# Shaping a minibinder for a Rickettsia repeat protein

We start with a 63-residue minibinder, two helices joined by a loop and rich in lysine and glutamate. Its target is a tetratricopeptide repeat protein from Rickettsia sp. MEAM1, against which it has no reliable placement. All structures and binding outcomes here are computed from modelled interfaces, not measured.

Target sequence: MEVYNQAIQVNPHYAETYNNKGSSLASLGRHEEALEVYNQAIQINPHYAGTYSNKGSSLAALGRHEEALEVYNQAIQINPKCAGTYNNKGLSLAKLGRHEEALELYDQAIQLNPKYAETYNNKGLSLA

Starting binder: SKYKKQLEKELEREDKLLSKWPRFFKKNKKDGKKVKKGAKRYEKESKKFDARIKKLRELIAAE

Predicted structure:
């Protein structure tokens, strides 16, 4: 198992393929299946922050916002410079009614990528 | 939509063609030369699906 795990962990395309499959299932609205595939991608390579952020998005689509927050925090721990993750965490906070916290996350996402138009719209909705 | 049906078909085709690789890596886990060579072949095979699936996801998102 060790040689297999080491060889697979250094081949980012193998984990990327599972992450892409999860994204495709999510595009089809098949979020429970997407979660299973994202978990496989994480076991192959636990260092892809994007996979954790994608998993959070599918949890959020299923209404599981508290679980989504936990997974977004894992993505941020791995890559604290991904604006999309902060935006997505803000959306789940807003869904839970935690709008002041959501505004802080949207501001972080804007600081990281000032051209992320989706975040400005989300911030406006939480201020209303 | 027709793009969602096309994506489902591509995902099924991808699963069918790539399903051998988890078993290959598990079977050869102690043979580092085979694992490295297999990883390169897996990458080549999986890349054949990447562009079309990405395009289908983009088309679905534009709906």
């Amino acid at each position: 198992m060790e040689v297999y795990n080491q060889a697979i962990q250094v081949n980012p395309h193998y984990a990327e393929t599972y992450n892409n499959k999860g994204s495709s299932l999510a595009s089809l609205g098949r979020h429970e299946e997407a979660l299973e595939v994202y978990n496989q991608a994480i076991q192959i390579n636990p260092h892809y922050a994007g996979t954790y952020s994608n998993k959070g998005s599918s949890l959020a689509a299923l209404g599981r916002h508290e679980e989504a927050l936990e997974v977004y925090n894992q993505a941020i721990q791995i890559n604290p410079k991904c604006a999309g993750t902060y935006n997505n965490k803000g959306l789940s906070l807003a869904k839970l009614g935690r709008h002041e916290e959501a505004l802080e996350l949207y501001d972080q996402a804007i600081q990281l990528n000032p051209k992320y138009a989706e975040t400005y719209n989300n911030k406006g909705l939480s201020l209303a | 939509s027709k793009y969602k049906k096309q994506l489902e078909k591509e995902l099924e085709r991808e699963d069918k063609l790539l399903s051998k690789w988890p078993r290959f890596f598990k079977k050869n886990k102690k043979d580092g030369k085979k694992v490295k060579k297999g990883a390169k072949r897996y990458e080549k095979e999986s890349k054949k699906f990447d562009a079309r699936i990405k395009k289908l996801r983009e088309l679905i998102a534009a709906e």

## 1. K29W

Does K29W bring stronger predicted binding than the starting design, our current lead? No, binding weakens. The swap trades a flexible, charged side chain in the binder's loop for a large aromatic one. Neither design settles convincingly on the target, so contacts cannot tell us why.

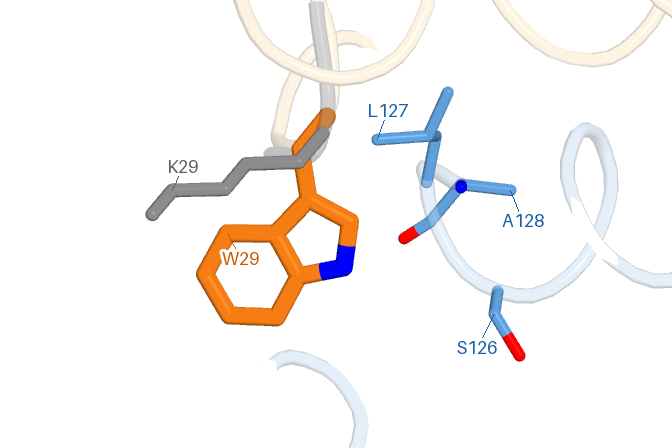
K29W near target S126, L127 and A128, with the old binder laid onto the new pose; in close-ups, old side chains are gray, new ones orange and target residues blue. Only one of the repeated predictions is pictured each time, with dashes for its possible hydrogen bonds; the text follows the consensus of the predictions, so the two can differ.

## 2. L11K + K29E

Does L11K + K29E sacrifice predicted binding strength? Yes, strength is lost. The binder's first helix exchanges a hydrophobic leucine for lysine, and a loop charge is reversed. Placement stays uncertain, and we cannot separate the two effects.

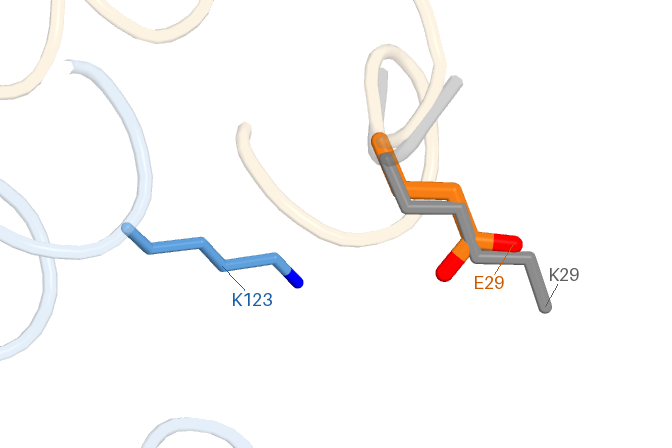
K29E near target K123, with the old binder laid onto the new pose.

## 3. V35W + Y42T

Does V35W + Y42T damage binding in the model? It does; predicted binding suffers. The binder's second helix gains an aromatic ring at one position and loses one at another, with no dependable interface emerging.

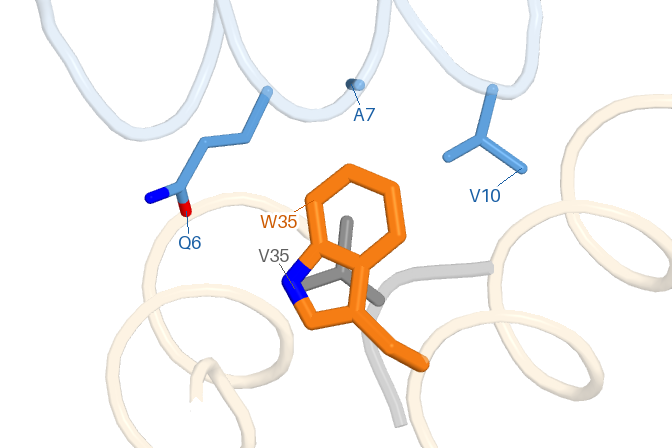
V35W with target Q6, A7 and V10.

## 4. L7K + F25Y + K30R + K47G

Is L7K + F25Y + K30R + K47G predicted to bind more strongly than the current lead? No, more weakly. The mutant gives up a leucine and puts glycine, which tends to loosen helices, into the second helix. Either could hurt, but without a trustworthy pose that is speculation.

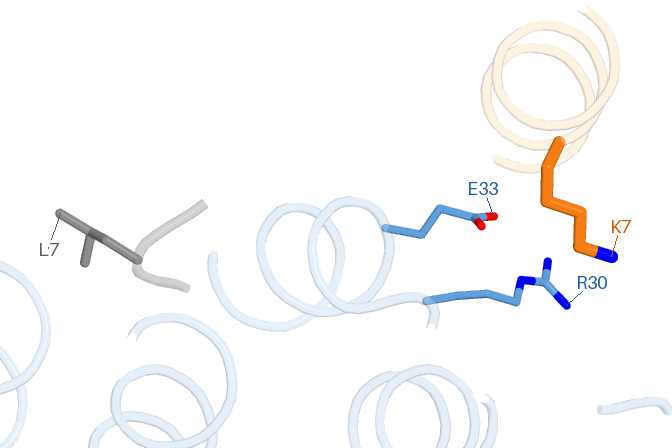
L7K near target R30 and E33, with the old binder laid onto the new pose.

## 5. I53M

Does I53M bring about stronger predicted binding? Yes, much stronger, and this mutant becomes the current lead. The binder now takes a definite position, yet M53, on its second helix, only grazes target S24.

So light a touch hardly explains the gain. Methionine is more flexible than the branched isoleucine and generally more comfortable in a helix, so it may help the binder's helices settle into a suitable shape.

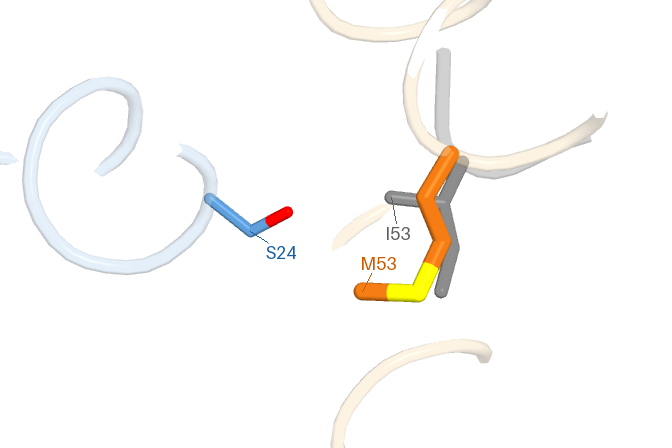
I53M with target S24.

## 6. K36M + Y42R

Does K36M + Y42R cost binding strength? Yes, the predicted loss is large, and the pose becomes unreliable. In the current lead, binder K36 rests against target V10, and binder Y42 against target Y14 and T17. Arginine may be a poor substitute for a ring on that surface, although K36M could share the blame.

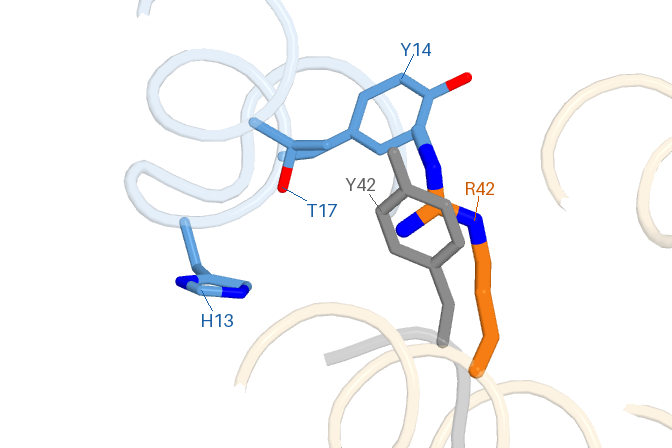
Y42R with target H13, Y14 and T17.

## 7. E43D

Does E43D harm the modelled interaction? It does; predicted binding falls. On the binder's second helix, E43 hydrogen-bonds to target N11 and lies against both N11 and H13. Aspartate keeps only the H13 contact. It has the same charge but is one carbon shorter, which probably leaves N11 out of reach in this setting.

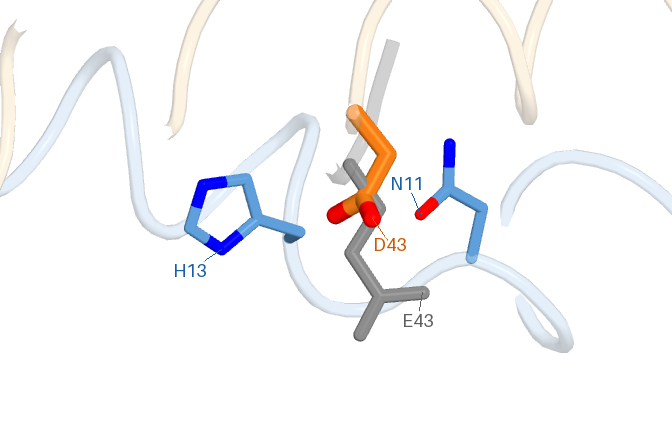
E43D with target N11 and H13.

## 8. S19A + Y42F + E43D + D50I

Is S19A + Y42F + E43D + D50I a stronger binder in the prediction? Yes, far stronger, and all four swaps pass into the current lead.

Binder D50 had hydrogen-bonded to target H13 and N20. Isoleucine instead lies across target H13, E16, T17 and N20, and removes a negative charge near E16. Binder D43 now touches target N11, P12 and H13, hydrogen-bonding to both the side chain and backbone of H13, while binder S46 loses its bond to that histidine. Binder E14 gains a hydrogen bond to target N20 and contacts with T17 and K21.

Binder F42 loses the tyrosine's contacts with target Y14 and T17, and position 19 has no lasting contact before or after. The polar network seems to have rearranged, and no single swap can take the credit. Notice that E43D, unfavorable alone, belongs to a favorable combination.

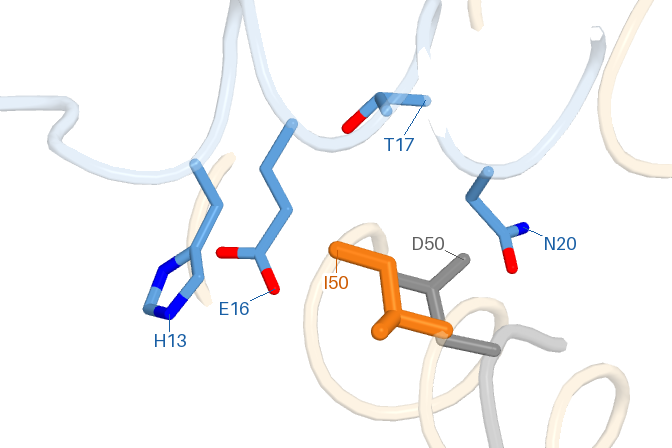
D50I with target H13, E16, T17 and N20.

## 9. L11F

Does L11F strengthen predicted binding? No, it weakens sharply. Binder L11, on the first helix, nestles against target K21, S24 and L25, whereas the mutant has no secure placement. Both side chains are hydrophobic, so the likely trouble is shape: a broad, rigid ring may not fit where leucine does.

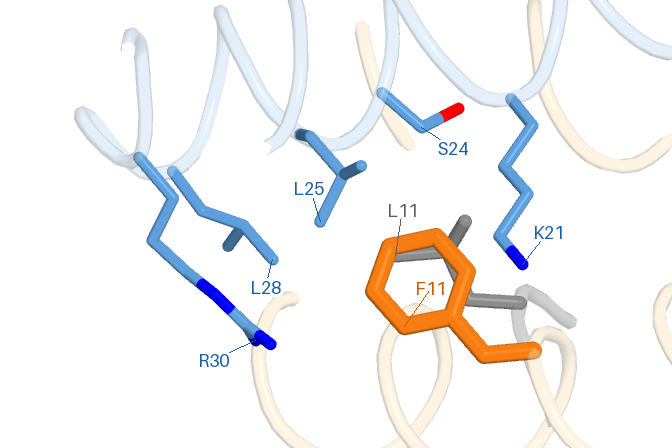
L11F with target K21, S24, L25, L28 and R30.

## 10. A39L

Does A39L give up binding strength? Yes, the model predicts a loss. Binder A39, on the second helix, only brushes target A7 and N11, while leucine presses against target A7 and I8.

Elsewhere, binder F42 gains contact with target H13, and binder D43 exchanges its packing against target N11 for a hydrogen bond. But binder I50 loses target H13 and T17. The extra bulk may shift the helix, gaining contact in one place at a cost in another.

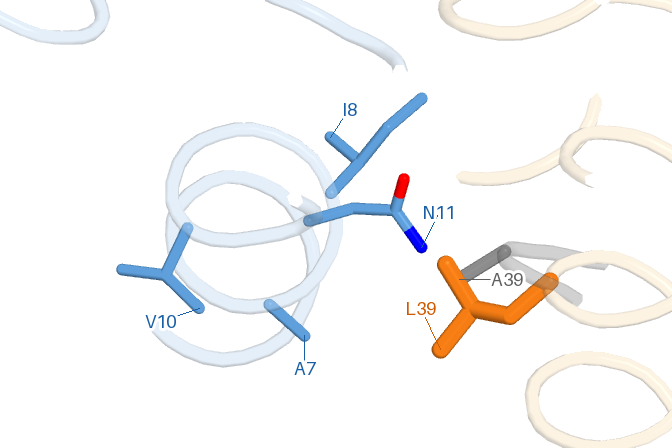
A39L with target A7, I8, V10 and N11.

## 11. E8R + G32V + V35R + R57V

Does E8R + G32V + V35R + R57V damage predicted binding? It does, severely, and the pose is no longer dependable. Binder R57 had hydrogen-bonded to target N20 and S24 while lying along S23, S24 and S27. Valine has neither that reach nor the polar groups, making it a plausible culprit. However, the mutant also alters binder E8, which touches target L28, and two positions with little or no target contact.

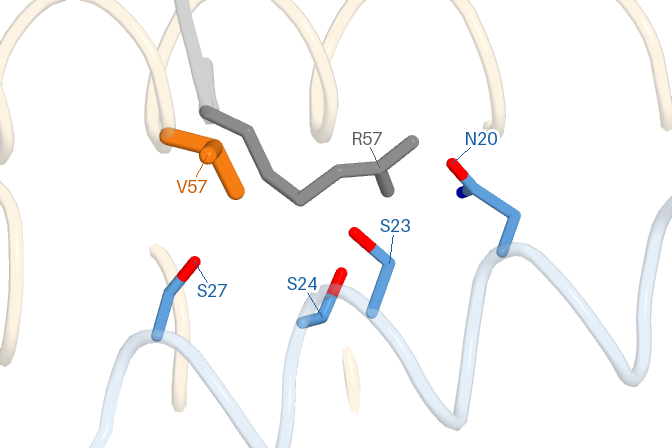
R57V with target N20, S23, S24 and S27.

## 12. L7M + E8P + L11N + G32Q

Is L7M + E8P + L11N + G32Q expected to outbind the current lead? No, it comes out far weaker, with no clear placement. Binder L7, E8 and L11 together cover target K21, S24, L25 and L28. Asparagine offers this largely greasy patch a polar group, and proline can disrupt the helix that faces it. Either might explain the loss.

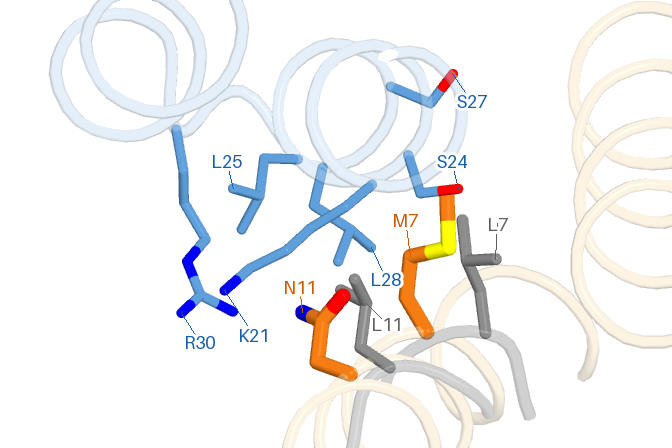
L11N and L7M near target K21, S24, L25 and L28, with the mutant laid onto the earlier design's pose.

## 13. F25E + S46A

Does F25E + S46A bring stronger predicted binding? Yes, binding improves, and both swaps join the current lead. Binder F25 had leaned on target Y4 and A7, while glutamate makes no lasting contact. Binder S46 had hydrogen-bonded to target T17, while alanine just skims H13 and T17.

Meanwhile, binder L18 gains contact with target Y14 and binder A39 with target V10, though binder I50 loses target H13 and T17. Smaller side chains may let the helices seat better, but the contacts do not settle the cause.

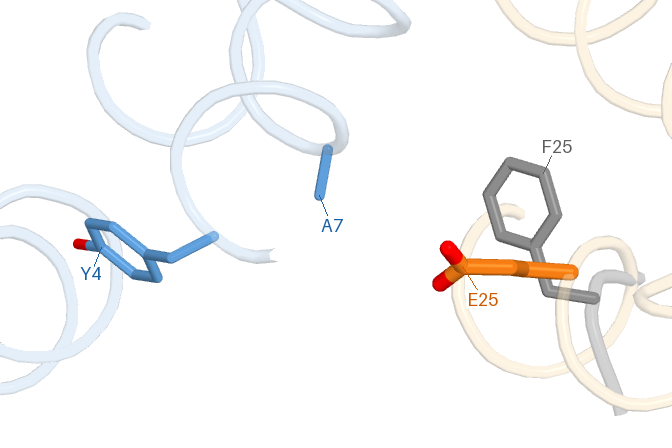
F25E with target Y4 and A7.

## 14. L7S + E8L + F42M + F49L

Does L7S + E8L + F42M + F49L sacrifice strength? Yes, predicted binding drops steeply and the placement becomes doubtful. Serine is small and polar where binder L7 covered target S24 and L28, and binder E8 also touched L28. Methionine removes the ring of binder F42, which in the current lead meets target N11 and Y14. Binder F49 only grazed target N20. Weakening both helices' contacts at once may be too much.

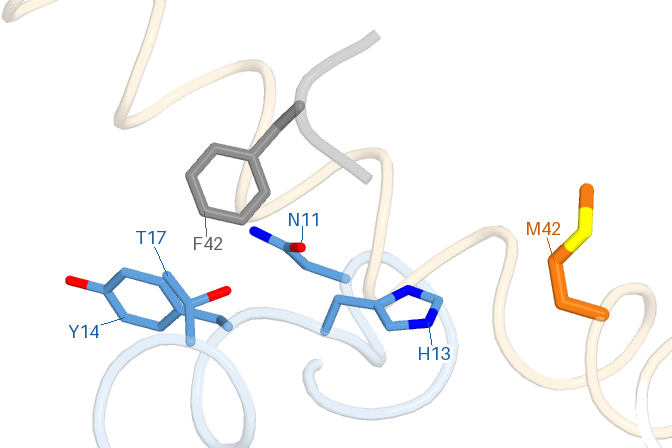
F42M near target N11, H13, Y14 and T17, with the mutant laid onto the earlier design's pose.

## 15. E8Y + D15Y + W21Q + A39Y

Does E8Y + D15Y + W21Q + A39Y hurt the modelled binding? It does, badly, leaving no credible pose. Tyrosine cannot reproduce the salt bridge between binder D15 and target K21, and glutamine lacks the broad ring that binder W21 sets against target N11 and Y14. Bulky tyrosines also arrive where binder A39 met target V10 and N11, and where binder E8 met target L28. Any of these could contribute.

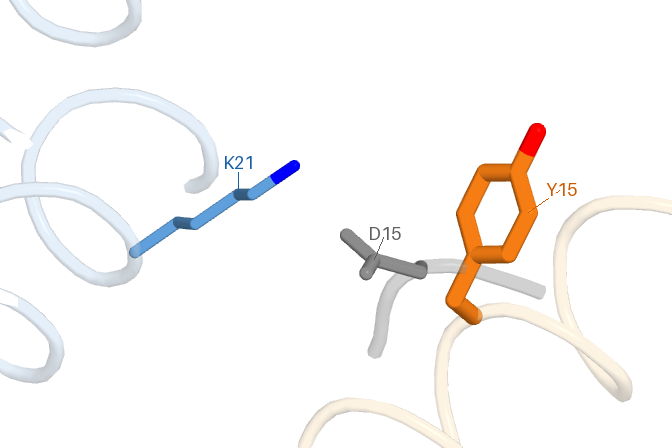
D15Y near target K21, with the mutant laid onto the earlier design's pose.

## 16. L18H + W21Y + A39Q + D43S

Is L18H + W21Y + A39Q + D43S a stronger predicted binder than the current lead? No, it is weaker, despite several new hydrogen bonds. Binder H18 bonds to target T17 and keeps Y18, but loses the leucine's contact with target Y14. Binder Y21 makes a backbone hydrogen bond to target Y14 in place of the tryptophan's packing against N11 and Y14.

Binder Q39 reaches target A7 and I8 and bonds to N11. Binder S43 bonds to target N11 and H13 but gives up P12. Polar groups must shed water to form such bonds, so they may not repay the lost hydrophobic packing.

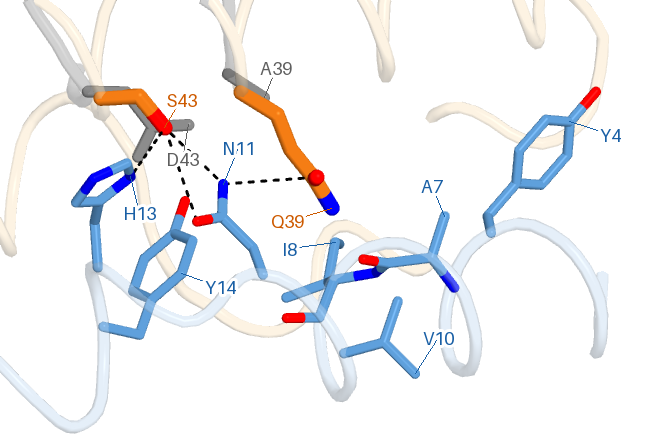
D43S and A39Q with target A7, I8, N11 and H13.

## What this target wants

The best design is mutant 13, carrying S19A + F25E + Y42F + E43D + S46A + D50I + I53M. It has a confidently modelled interface and is predicted to bind far better than the start.

Final binder: SKYKKQLEKELEREDKLLAKWPRFEKKNKKDGKKVKKGAKRFDKEAKKFIARMKKLRELIAAE

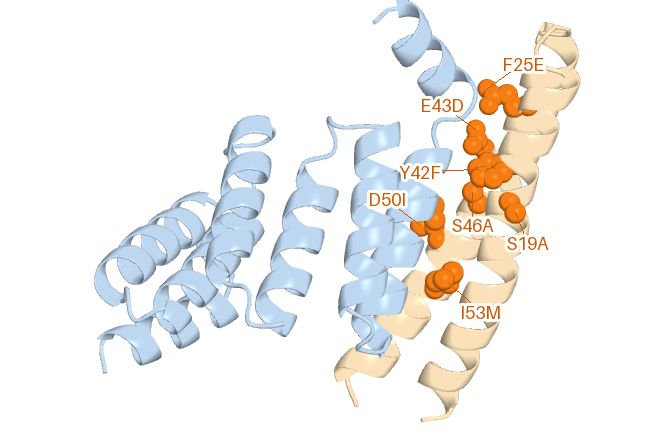
The final complex, with the target pale blue, the binder pale orange and side chains that differ from the start as orange spheres.

On the binder's first helix, the predictions favor leucines at 7 and 11 against the target's S24, L25 and L28 patch, with binder K4 and E8 also touching L28. They favor hydrophobic cover for target Y14, supplied by binder L18 and W21, with F42 from the second helix. Between these patches, binder E14 hydrogen-bonds to target N20, and binder D15 pairs with target K21.

On the second helix, they favor small alanines at 39 and 46, and aspartate at 43 against target N11, P12 and H13, provided its accompanying swaps are present. Nonpolar I50 and M53 meet target N20, and the long, polar R57 reaches target N20 and S24. Much of this pattern rests on contacts and combined swaps, so individual contributions remain uncertain.

The clearest things to avoid are an aromatic ring at binder position 11 and added bulk at 39. More tentatively, the predictions disfavor proline in the first helix, losing D15 or R57, and trading the hydrophobic cover on target Y14 for extra hydrogen bonds.